Reading the interface between an antibody and a RelE/ParE family toxin

The starting design was an antibody Fv, a pair of heavy and light variable domains, modelled against a bacterial RelE/ParE family toxin from a type II toxin-antitoxin system.

Target: MHELIFTPQADADLREIENNPSQRNILKAVRKCLGLLETNLRHPSLETHEFRSLKGLNGEKVYEAYVQQKTPGAYRVFWYYGPERGMITIVAITPHP

Starting design: VH: QVQLQESGPGLVKPSETLSLTCTVSGFSLTRYALHWVRQAPGKGLEWLGVIGFGELRNYNTPFTSRLTISVDTSKNQFSLKLSSVTAADTAVYYCARSSSSALGHWGQGTLVTVSS VL: EIVLTQSPDFQSVTPKEKVTITCRASQSVSDYLHWYQQKPDQSPKLLIKHADELLSGIPSRFSGSGSGTDFTLTINSLEAEDAATYYCQQTDEGPLTFGQGTKLEIK

Predicted complex (target, then binder):
């Protein structure tokens, strides 16, 4: 189980979804993904993979989790372990082409 | 400041539904994991379940058929409903928020007695 | 389900003495083990997270150690206010579980 820390970019990403009434179903899916990251990081539906083309500011390995696996253009959550034990940092929440 | 406070009826009749509310302040309840924990009189702590980011629910195995945890963001509240209660459900009920992976913030607890 | 077994269940202790409480997990929990203090009629209070991280405002006489399956809470010089029940908790794998508790009393 982990506490989620949001970068300014990730916080802005989430607020944009929260403030868009047409994205209520996507907001629910994003919050479910964040809840899985927080409570069961190894859950298979996350399809967690290292995203090697991006590193954290201190060289941390960045992982990608899927929000809506079966929907084309579904959102992804990018994250890394830290800054402290029992924490993960959410870097971005964005649609995946 | 982070605060959590439980509220609800102190007495519930057997076979009925126990319903409790936790009112939160100082944080967004859709940005954290929120837990229910109980303690029967003279006994240890028992984890009941969690709601993650207002959407993901995970319940302790004995409670999967009886427990519902839900959120009302407009009221800054999350709630517990436990159906078909017996005397074994008599306990102090706590709401809690995570800090790292530990439970760093707790409500004061509320005693619920199941009795005819 | 991960079972946490604390030892001892109960201990009566003279002030100023060193107190050691152990917690053994039925499988490795890495360092996802935490310690709580609970005084009568109060909520649990987090003392130590991740085996050895003392929370701000907790007296330095408290310390924790261990990793994997074997963990220890130490009170280096017991004070009267430390009379309480102590619980370990793991958060490595759901369902989250607590030890059965260790009650400390002052002689």
């Amino acid at each position: 189980m982990h506490e989620l820390i949001f970068t300014p970019q990730a916080d802005a990403d989430l607020r944009e979804i929260e403030n868009n009434p047409s994205q209520r179903n996507i907001l629910k899916a994003v919050r479910k993904c964040l809840g899985l990251l927080e409570t069961n990081l190894r859950h298979p539906s996350l399809e967690t993979h290292e995203f090697r083309s991006l590193k954290g500011l201190n060289g941390e390995k960045v992982y990608e989790a899927y929000v809506q696996q079966k929907t084309p253009g579904a959102y992804r959550v990018f994250w890394y372990y830290g800054p402290e034990r029992g924490m993960i940092t959410i870097v971005a929440i964005t649609p995946h082409p | 400041q982070v605060q959590l406070q439980e509220s609800g009826p102190g007495l519930v009749k057997p076979s009925e539904t126990l319903s409790l509310t936790c009112t939160v302040s100082g944080f967004s309840l859709t940005r954290y994991a929120l837990h229910w924990v109980r303690q029967a009189p003279g006994k240890g702590l028992e984890w009941l379940g969690v709601i993650g980011f207002g959407e993901l629910r995970n319940y302790n195995t004995p409670f999967t058929s009886r427990l519902t945890i839900s959120v009302d963001t407009s009221k800054n509240q999350f709630s517990l409903k436990l159906s078909s209660v017996t005397a074994a459900d008599t306990a102090v009920y706590y709401c809690a928020r995570s800090s790292s992976s530990a439970l760093g913030h707790w409500g004061q607890g509320t005693l619920v007695t199941v009795s005819s | 389900e991960i079972v946490l077994t604390q030892s001892p269940d109960f201990q009566s202790v003279t002030p100023k003495e060193k107190v050691t409480i152990t917690c053994r997990a039925s499988q490795s929990v890495s360092d996802y083990l935490h310690w709580y203090q609970q005084k009568p009629d109060q909520s649990p209070k987090l003392l130590i997270k991740h085996a050895d991280e003392l929370l701000s405002g907790i007296p330095s006489r408290f310390s924790g150690s261990g990793s994997g399956t074997d963990f220890t809470l130490t009170i280096n010089s017991l004070e009267a206010e430390d009379a309480a029940t102590y619980y370990c908790q793991q958060t490595d794998e759901g369902p989250l579980t607590f030890g059965q508790g260790t009650k400390l009393e002052i002689k």

All structures and binding effects described here were predicted by computation, and none was measured. Residues are numbered sequentially along each chain.

The target's N-terminal M1 lay between the chains, among heavy H35 and S101 and light T91 and L96. Heavy F53 and L56 rested against the target helix bearing L34 through T39, while heavy R31 paired with target D11. Light D31, H50, D52 and E53 gathered around target R85. Each variant was built on and compared with the baseline, the best design so far, which at first was the starting design.

1. Heavy R31F put an aromatic ring in CDR-H1, where arginine had formed a salt bridge with target D11. Against the target, the mutation made for a far worse predicted binder and was dropped. No reliable pose emerged, so the new contacts were uncertain. Phenylalanine cannot pair with a carboxylate, making the lost charge a likely cause.

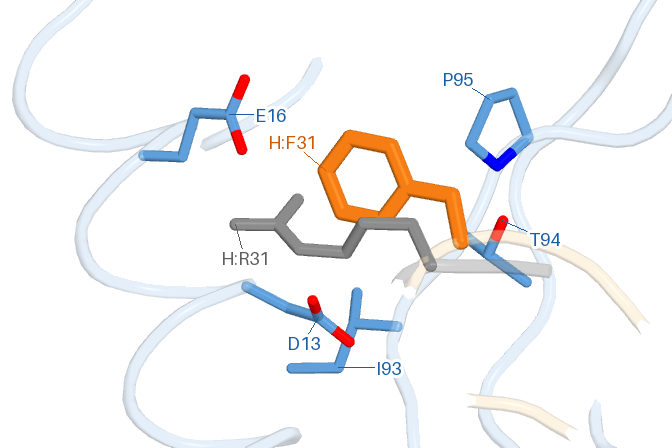
Heavy R31F near target D13, E16 and T94, with the old binder laid onto the new pose, the old side chain gray, the new one orange and target residues blue. Here and below, any dashes link polar atoms that lie close in one sampled model; the text counts only contacts that most of the models share.

2. Light D31R reversed the charge of a CDR-L1 aspartate that paired with target R85. With this modification, predicted affinity fell steeply, and the baseline stood. The complex could not be placed with confidence, but one arginine facing another would probably turn attraction into repulsion.

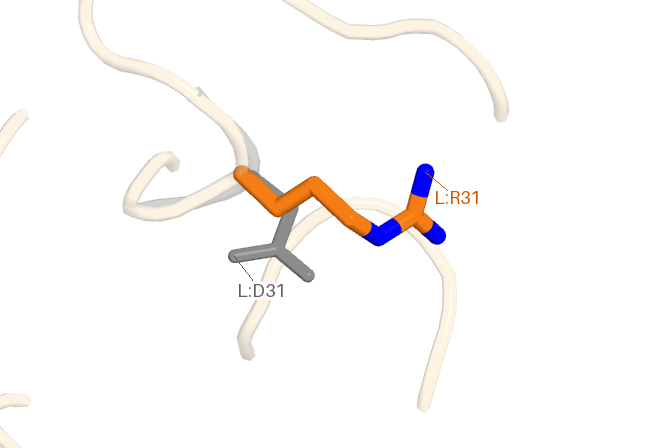
Light D31R, with the old binder laid onto the new pose and no target residue close enough to draw.

3. Heavy R31L exchanged the arginine paired with target D11 for a branched hydrocarbon. The predicted call was greatly reduced binding, so arginine stayed. The pose was again uncertain. That leucine fared as phenylalanine had suggested a need for charge that neither hydrophobic shape could meet.

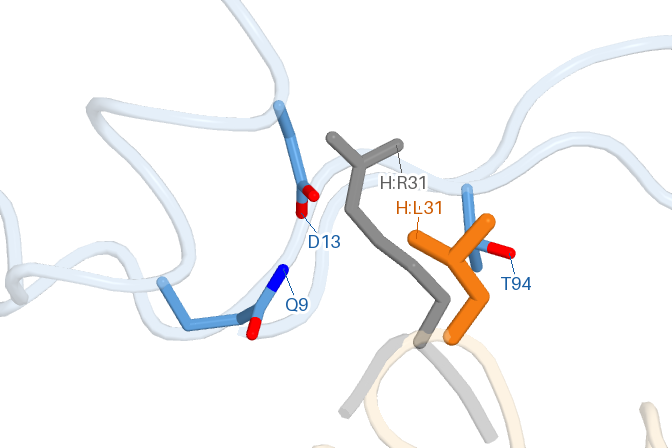
Heavy R31L near target Q9, D13 and T94, with the old binder laid onto the new pose.

4. Heavy S101T added a methyl group to a CDR-H3 serine lying against target M1. Relative to the baseline, the variant was a much poorer predicted binder and was set aside. It gave no dependable contacts. Threonine branches close to the backbone and may have crowded the methionine or distorted the loop.

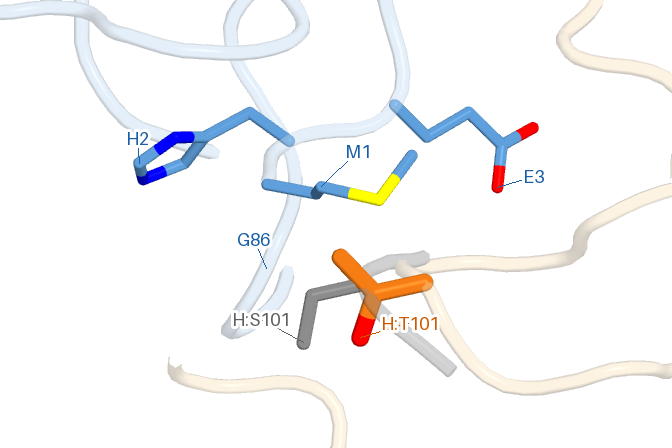
Heavy S101T with target M1, H2, E3 and G86.

5. Light Y32W enlarged a CDR-L1 ring that both touched and hydrogen-bonded to target H2. The mutation made for a far weaker binder in the prediction, and tyrosine was retained. No trustworthy pose was found. Tryptophan is wider and lacks the hydroxyl, so either bulk or lost bonding could have been responsible.

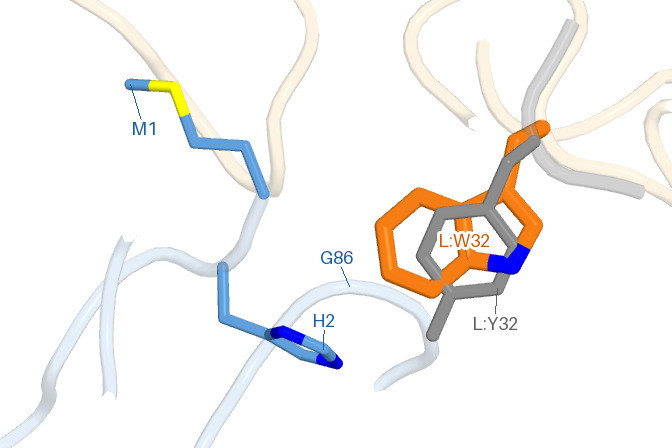
Light Y32W with target M1, H2 and G86.

6. Heavy S101I placed a larger, nonpolar side chain where serine met target M1. Through this change, computed affinity dropped sharply, and serine remained. The binding geometry was unresolved. Isoleucine shares threonine's branching, so both results pointed to limited room, even beside a hydrophobic partner.

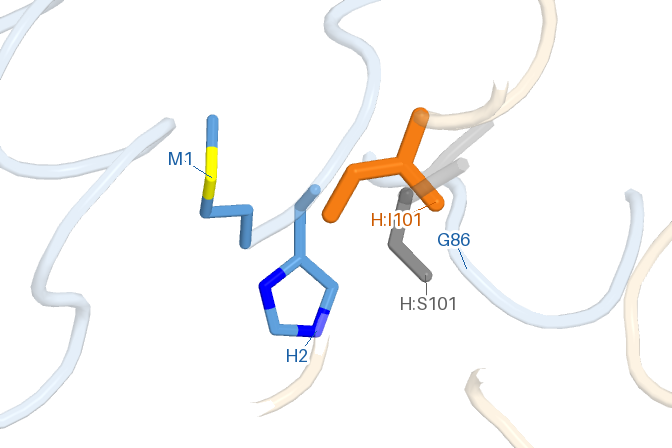
Heavy S101I with target M1, H2 and G86.

7. Heavy G52Y introduced a ring in CDR-H2, where glycine only grazed target E38. The prediction called for much weaker binding, and the variant was discarded. Without a secure pose the cause was uncertain, though tyrosine may have been too large for the gap between loop and helix.

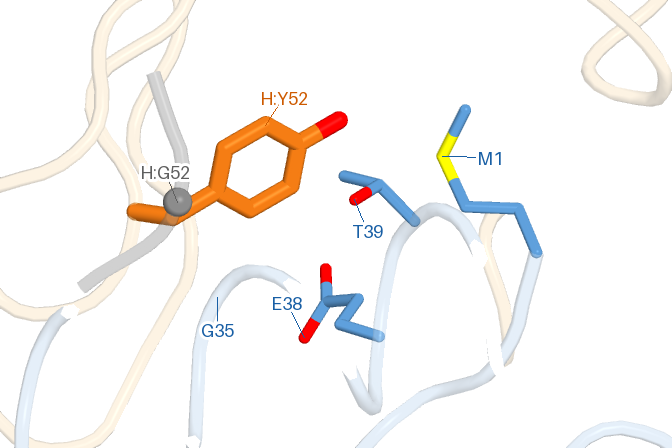
Heavy G52Y with target M1, G35, E38 and T39.

8. Heavy H35K replaced a CDR-H1 histidine in contact with target M1. Compared with the baseline, this was a far poorer modelled binder, so histidine was kept. Its contacts could not be established. A flexible, charged lysine was probably ill suited to lining the space around a methionine.

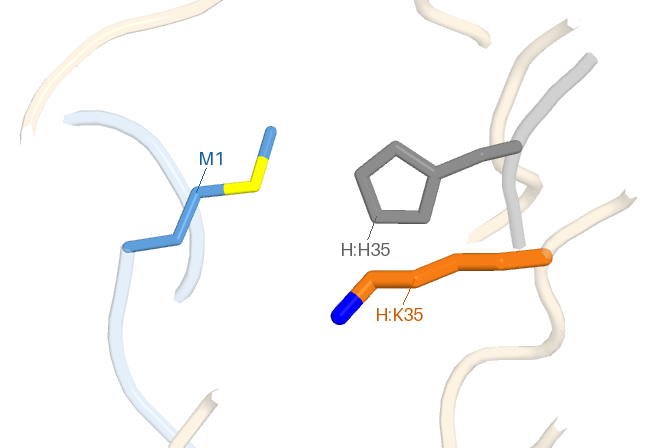
Heavy H35K with target M1.

9. Light T91M lengthened a CDR-L3 residue that touched target M1 and shared a backbone-to-backbone hydrogen bond with it. Against the target, this made for a much worse predicted binder, leaving the baseline unchanged. No convincing arrangement emerged. The longer side chain may have competed for the space the target's own methionine occupied.

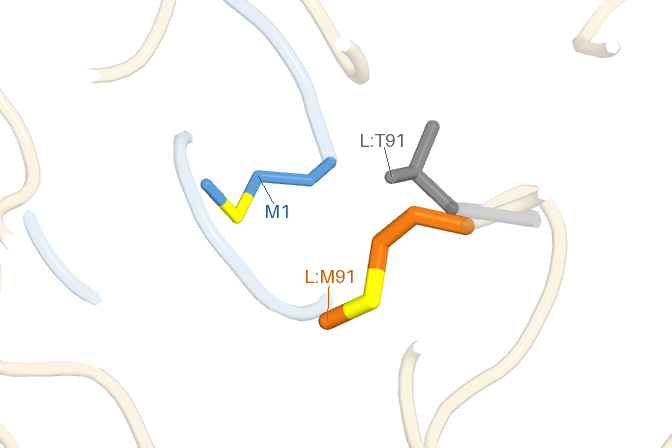
Light T91M with target M1.

10. Heavy S98V put a small hydrophobic residue in CDR-H3, where serine had scarcely reached target M1. With this mutation, predicted affinity rose, and the variant became the baseline. Valine lay against target E3, and the pose shifted. Heavy Y32 gained a hydrogen bond to target E3, heavy S100 bonded to the backbone of target R85, and light K49 formed a salt bridge with target E84. The benefit may have come from this wider resettling as well as from valine's own contact.

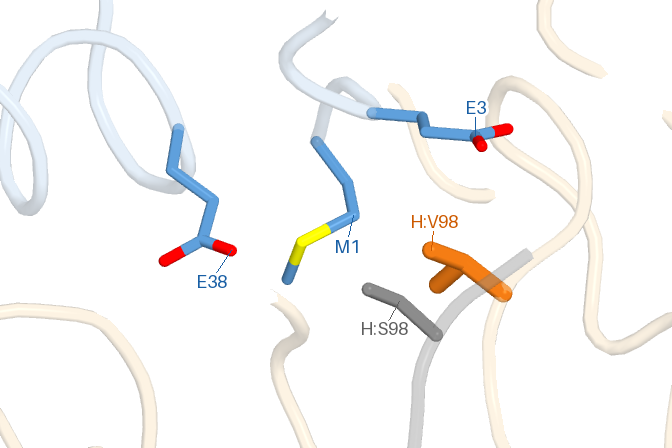
Heavy S98V with target M1, E3 and E38.

11. Light Y32F removed the hydroxyl from the tyrosine that hydrogen-bonded to target H2. The predicted verdict was reduced binding, and the mutation was not kept. Phenylalanine touched target H2 and G86, and light L96 picked up contact with target M1, but the hydrogen bond was gone. Together with the tryptophan result, this suggested that the hydroxyl was worth more than extra nonpolar contact.

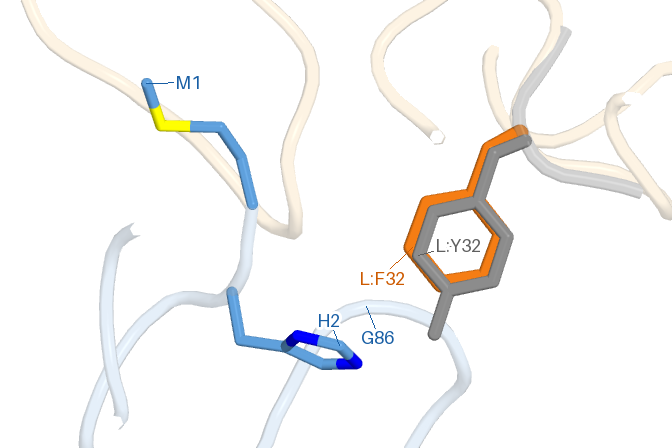
Light Y32F with target M1, H2 and G86.

12. Heavy G52A added a methyl group to the glycine that skimmed target E38. Relative to the baseline, it gave a better predicted binder and was carried forward with heavy S98V. Alanine settled against target G35. Heavy T30 and F53 gained contact with target R31, and heavy V50 with target T39, although hydrogen bonds from heavy Y32, F53 and S100 to target E3, E38 and R85, respectively, were lost. A glycine leaves a shallow hollow on a helix, and the one at target G35 plausibly fitted a methyl but not a tyrosine ring.

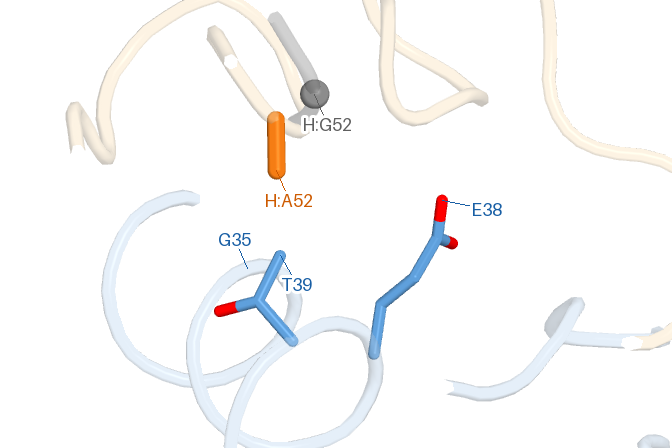
Heavy G52A with target G35, E38 and T39.

13. Heavy F53I and light H50E came together. The CDR-H2 phenylalanine had contacted target L4, F6, R31, L34 and E38, while the CDR-L2 histidine lay against target R85 and bonded to it through its own backbone. The pair made for a worse predicted binder and was dropped. Glutamate kept the histidine's contacts without adding a salt bridge. Isoleucine lost target F6 but gained a backbone hydrogen bond to target E38. Elsewhere, heavy Y32 regained its bond to target E3, while heavy T30, R31 and E55 lost their hold on target R31, E18 and K28, respectively. Isoleucine may have filled the patch less well than a ring, but neither mutation could be blamed alone.

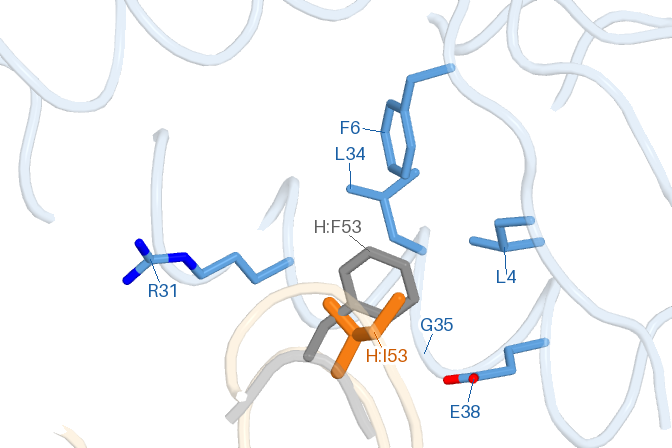
Heavy F53I with target L4, F6, R31, L34, G35 and E38.

14. Heavy R31G and heavy S100G each removed a side chain. In this baseline, the arginine formed salt bridges with target D11 and E18 and lay along F6 and L14, close to the like-charged R15. The CDR-H3 serine used its backbone to hydrogen-bond with target E3 and also touched G86. Through these mutations, expected affinity fell, and the baseline held. The binder took a different pose, with heavy G31 just brushing target Q9 and heavy G100 just brushing target P97. Lost charge pairing and looser loops were plausible causes, though they could not be separated.

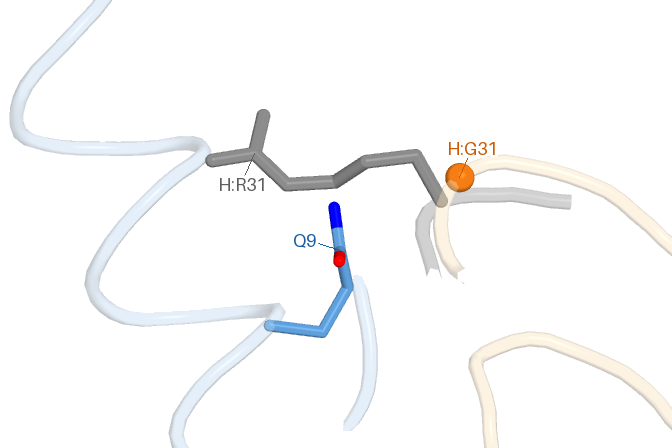
Heavy R31G near target Q9, with the old binder laid onto the new pose.

15. Light L96D put an acid in CDR-L3, where leucine nestled against target M1. The computed call was weaker binding, so leucine stayed. Aspartate hardly reached the methionine, and light E53 lost its close packing against target R85. A short, charged side chain was probably a poor substitute for a hydrophobic wall.

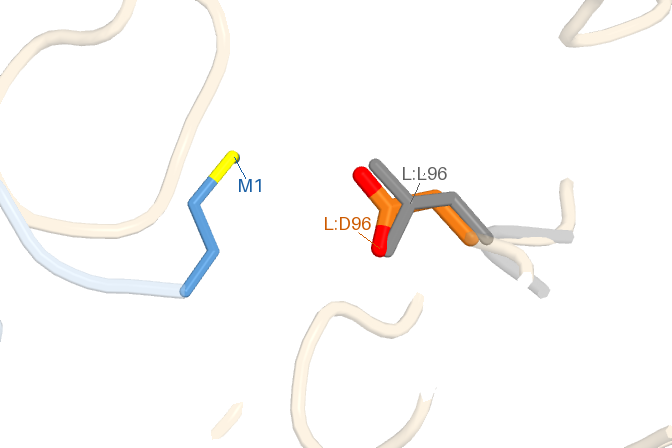
Light L96D with target M1.

16. Heavy E55W replaced a CDR-H2 glutamate lying along target K28 and R31. Next to the baseline, the variant was a far poorer predicted binder and was rejected. Tryptophan touched target K28 and K32 instead. That exchange alone did not explain so large a drop, but this positively charged stretch of helix may have favored an acidic neighbor.

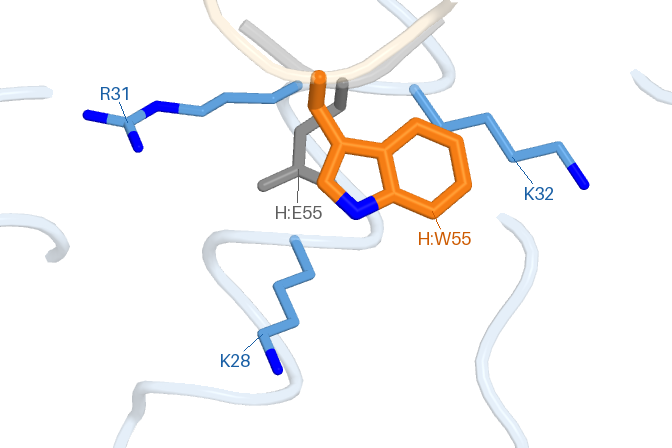
Heavy E55W with target K28, R31 and K32.

17. Heavy F53Y and heavy R57T were combined in CDR-H2. Phenylalanine had contacted target L4, F6, R31, L34 and E38, whereas the arginine had no lasting target contact. Against the target, the pair made for a better predicted binder, which became the baseline. Tyrosine traded contact with target F6 for G35 and hydrogen-bonded to E38, while threonine made no consistent contact. Heavy Y32 and N58 gained hydrogen bonds to target E3 and T39, respectively. Heavy T30 lost contact with target R31, and heavy A33 lost both its contact and its backbone bond with target E38. The new hydroxyl offered a plausible explanation, but threonine might also have helped by altering the loop, and neither mutation was tried alone.

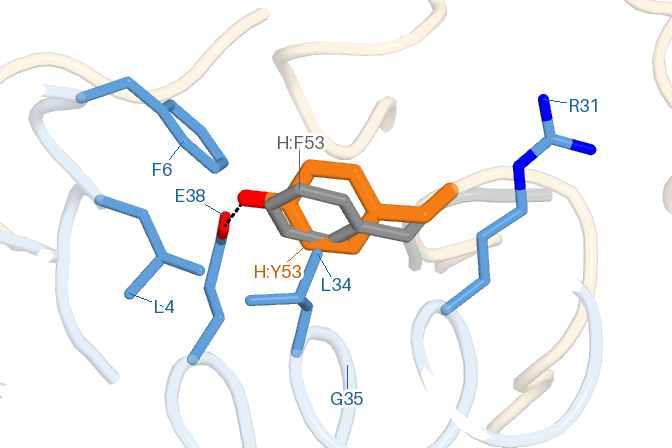
Heavy F53Y with target L4, F6, R31, L34, G35 and E38.

The best design overall carried heavy G52A, F53Y, R57T and S98V, with the light chain unchanged. It was predicted to bind far better than the starting design, and its interface was modelled with confidence.

Final design: VH: QVQLQESGPGLVKPSETLSLTCTVSGFSLTRYALHWVRQAPGKGLEWLGVIAYGELTNYNTPFTSRLTISVDTSKNQFSLKLSSVTAADTAVYYCARVSSSALGHWGQGTLVTVSS VL: EIVLTQSPDFQSVTPKEKVTITCRASQSVSDYLHWYQQKPDQSPKLLIKHADELLSGIPSRFSGSGSGTDFTLTINSLEAEDAATYYCQQTDEGPLTFGQGTKLEIK

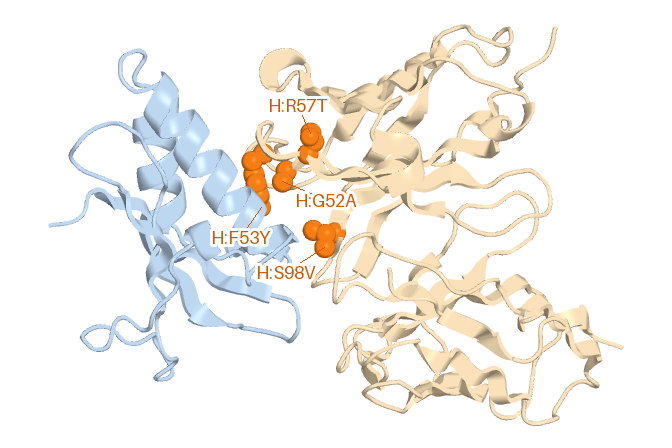
The whole final complex, with the target pale blue, the binder pale orange and side chains that differ from the start as orange spheres.

For this target, the predictions favored a snug enclosure around M1, lined by heavy H35 and light T91 and L96, with a small serine at heavy 101. They also favored a tyrosine at light 32 to bond with target H2, and a valine at heavy 98 beside target E3, which the backbone of heavy S100 held as well. Along the target helix around G35, they preferred alanine at heavy 52 and an aromatic ring at heavy 53, best as tyrosine in company with heavy R57T.

Around this core, the favored designs matched charges: arginine at heavy 31 for target D11 and E18, glutamate at heavy 55 near target K28 and R31, and acids at light 31, 52 and 53 for target R85. The predictions argued against removing or reversing the charges at heavy 31, heavy 55 and light 31, adding bulk or charge around target M1, and putting a large ring at heavy 52, where a methyl group sufficed.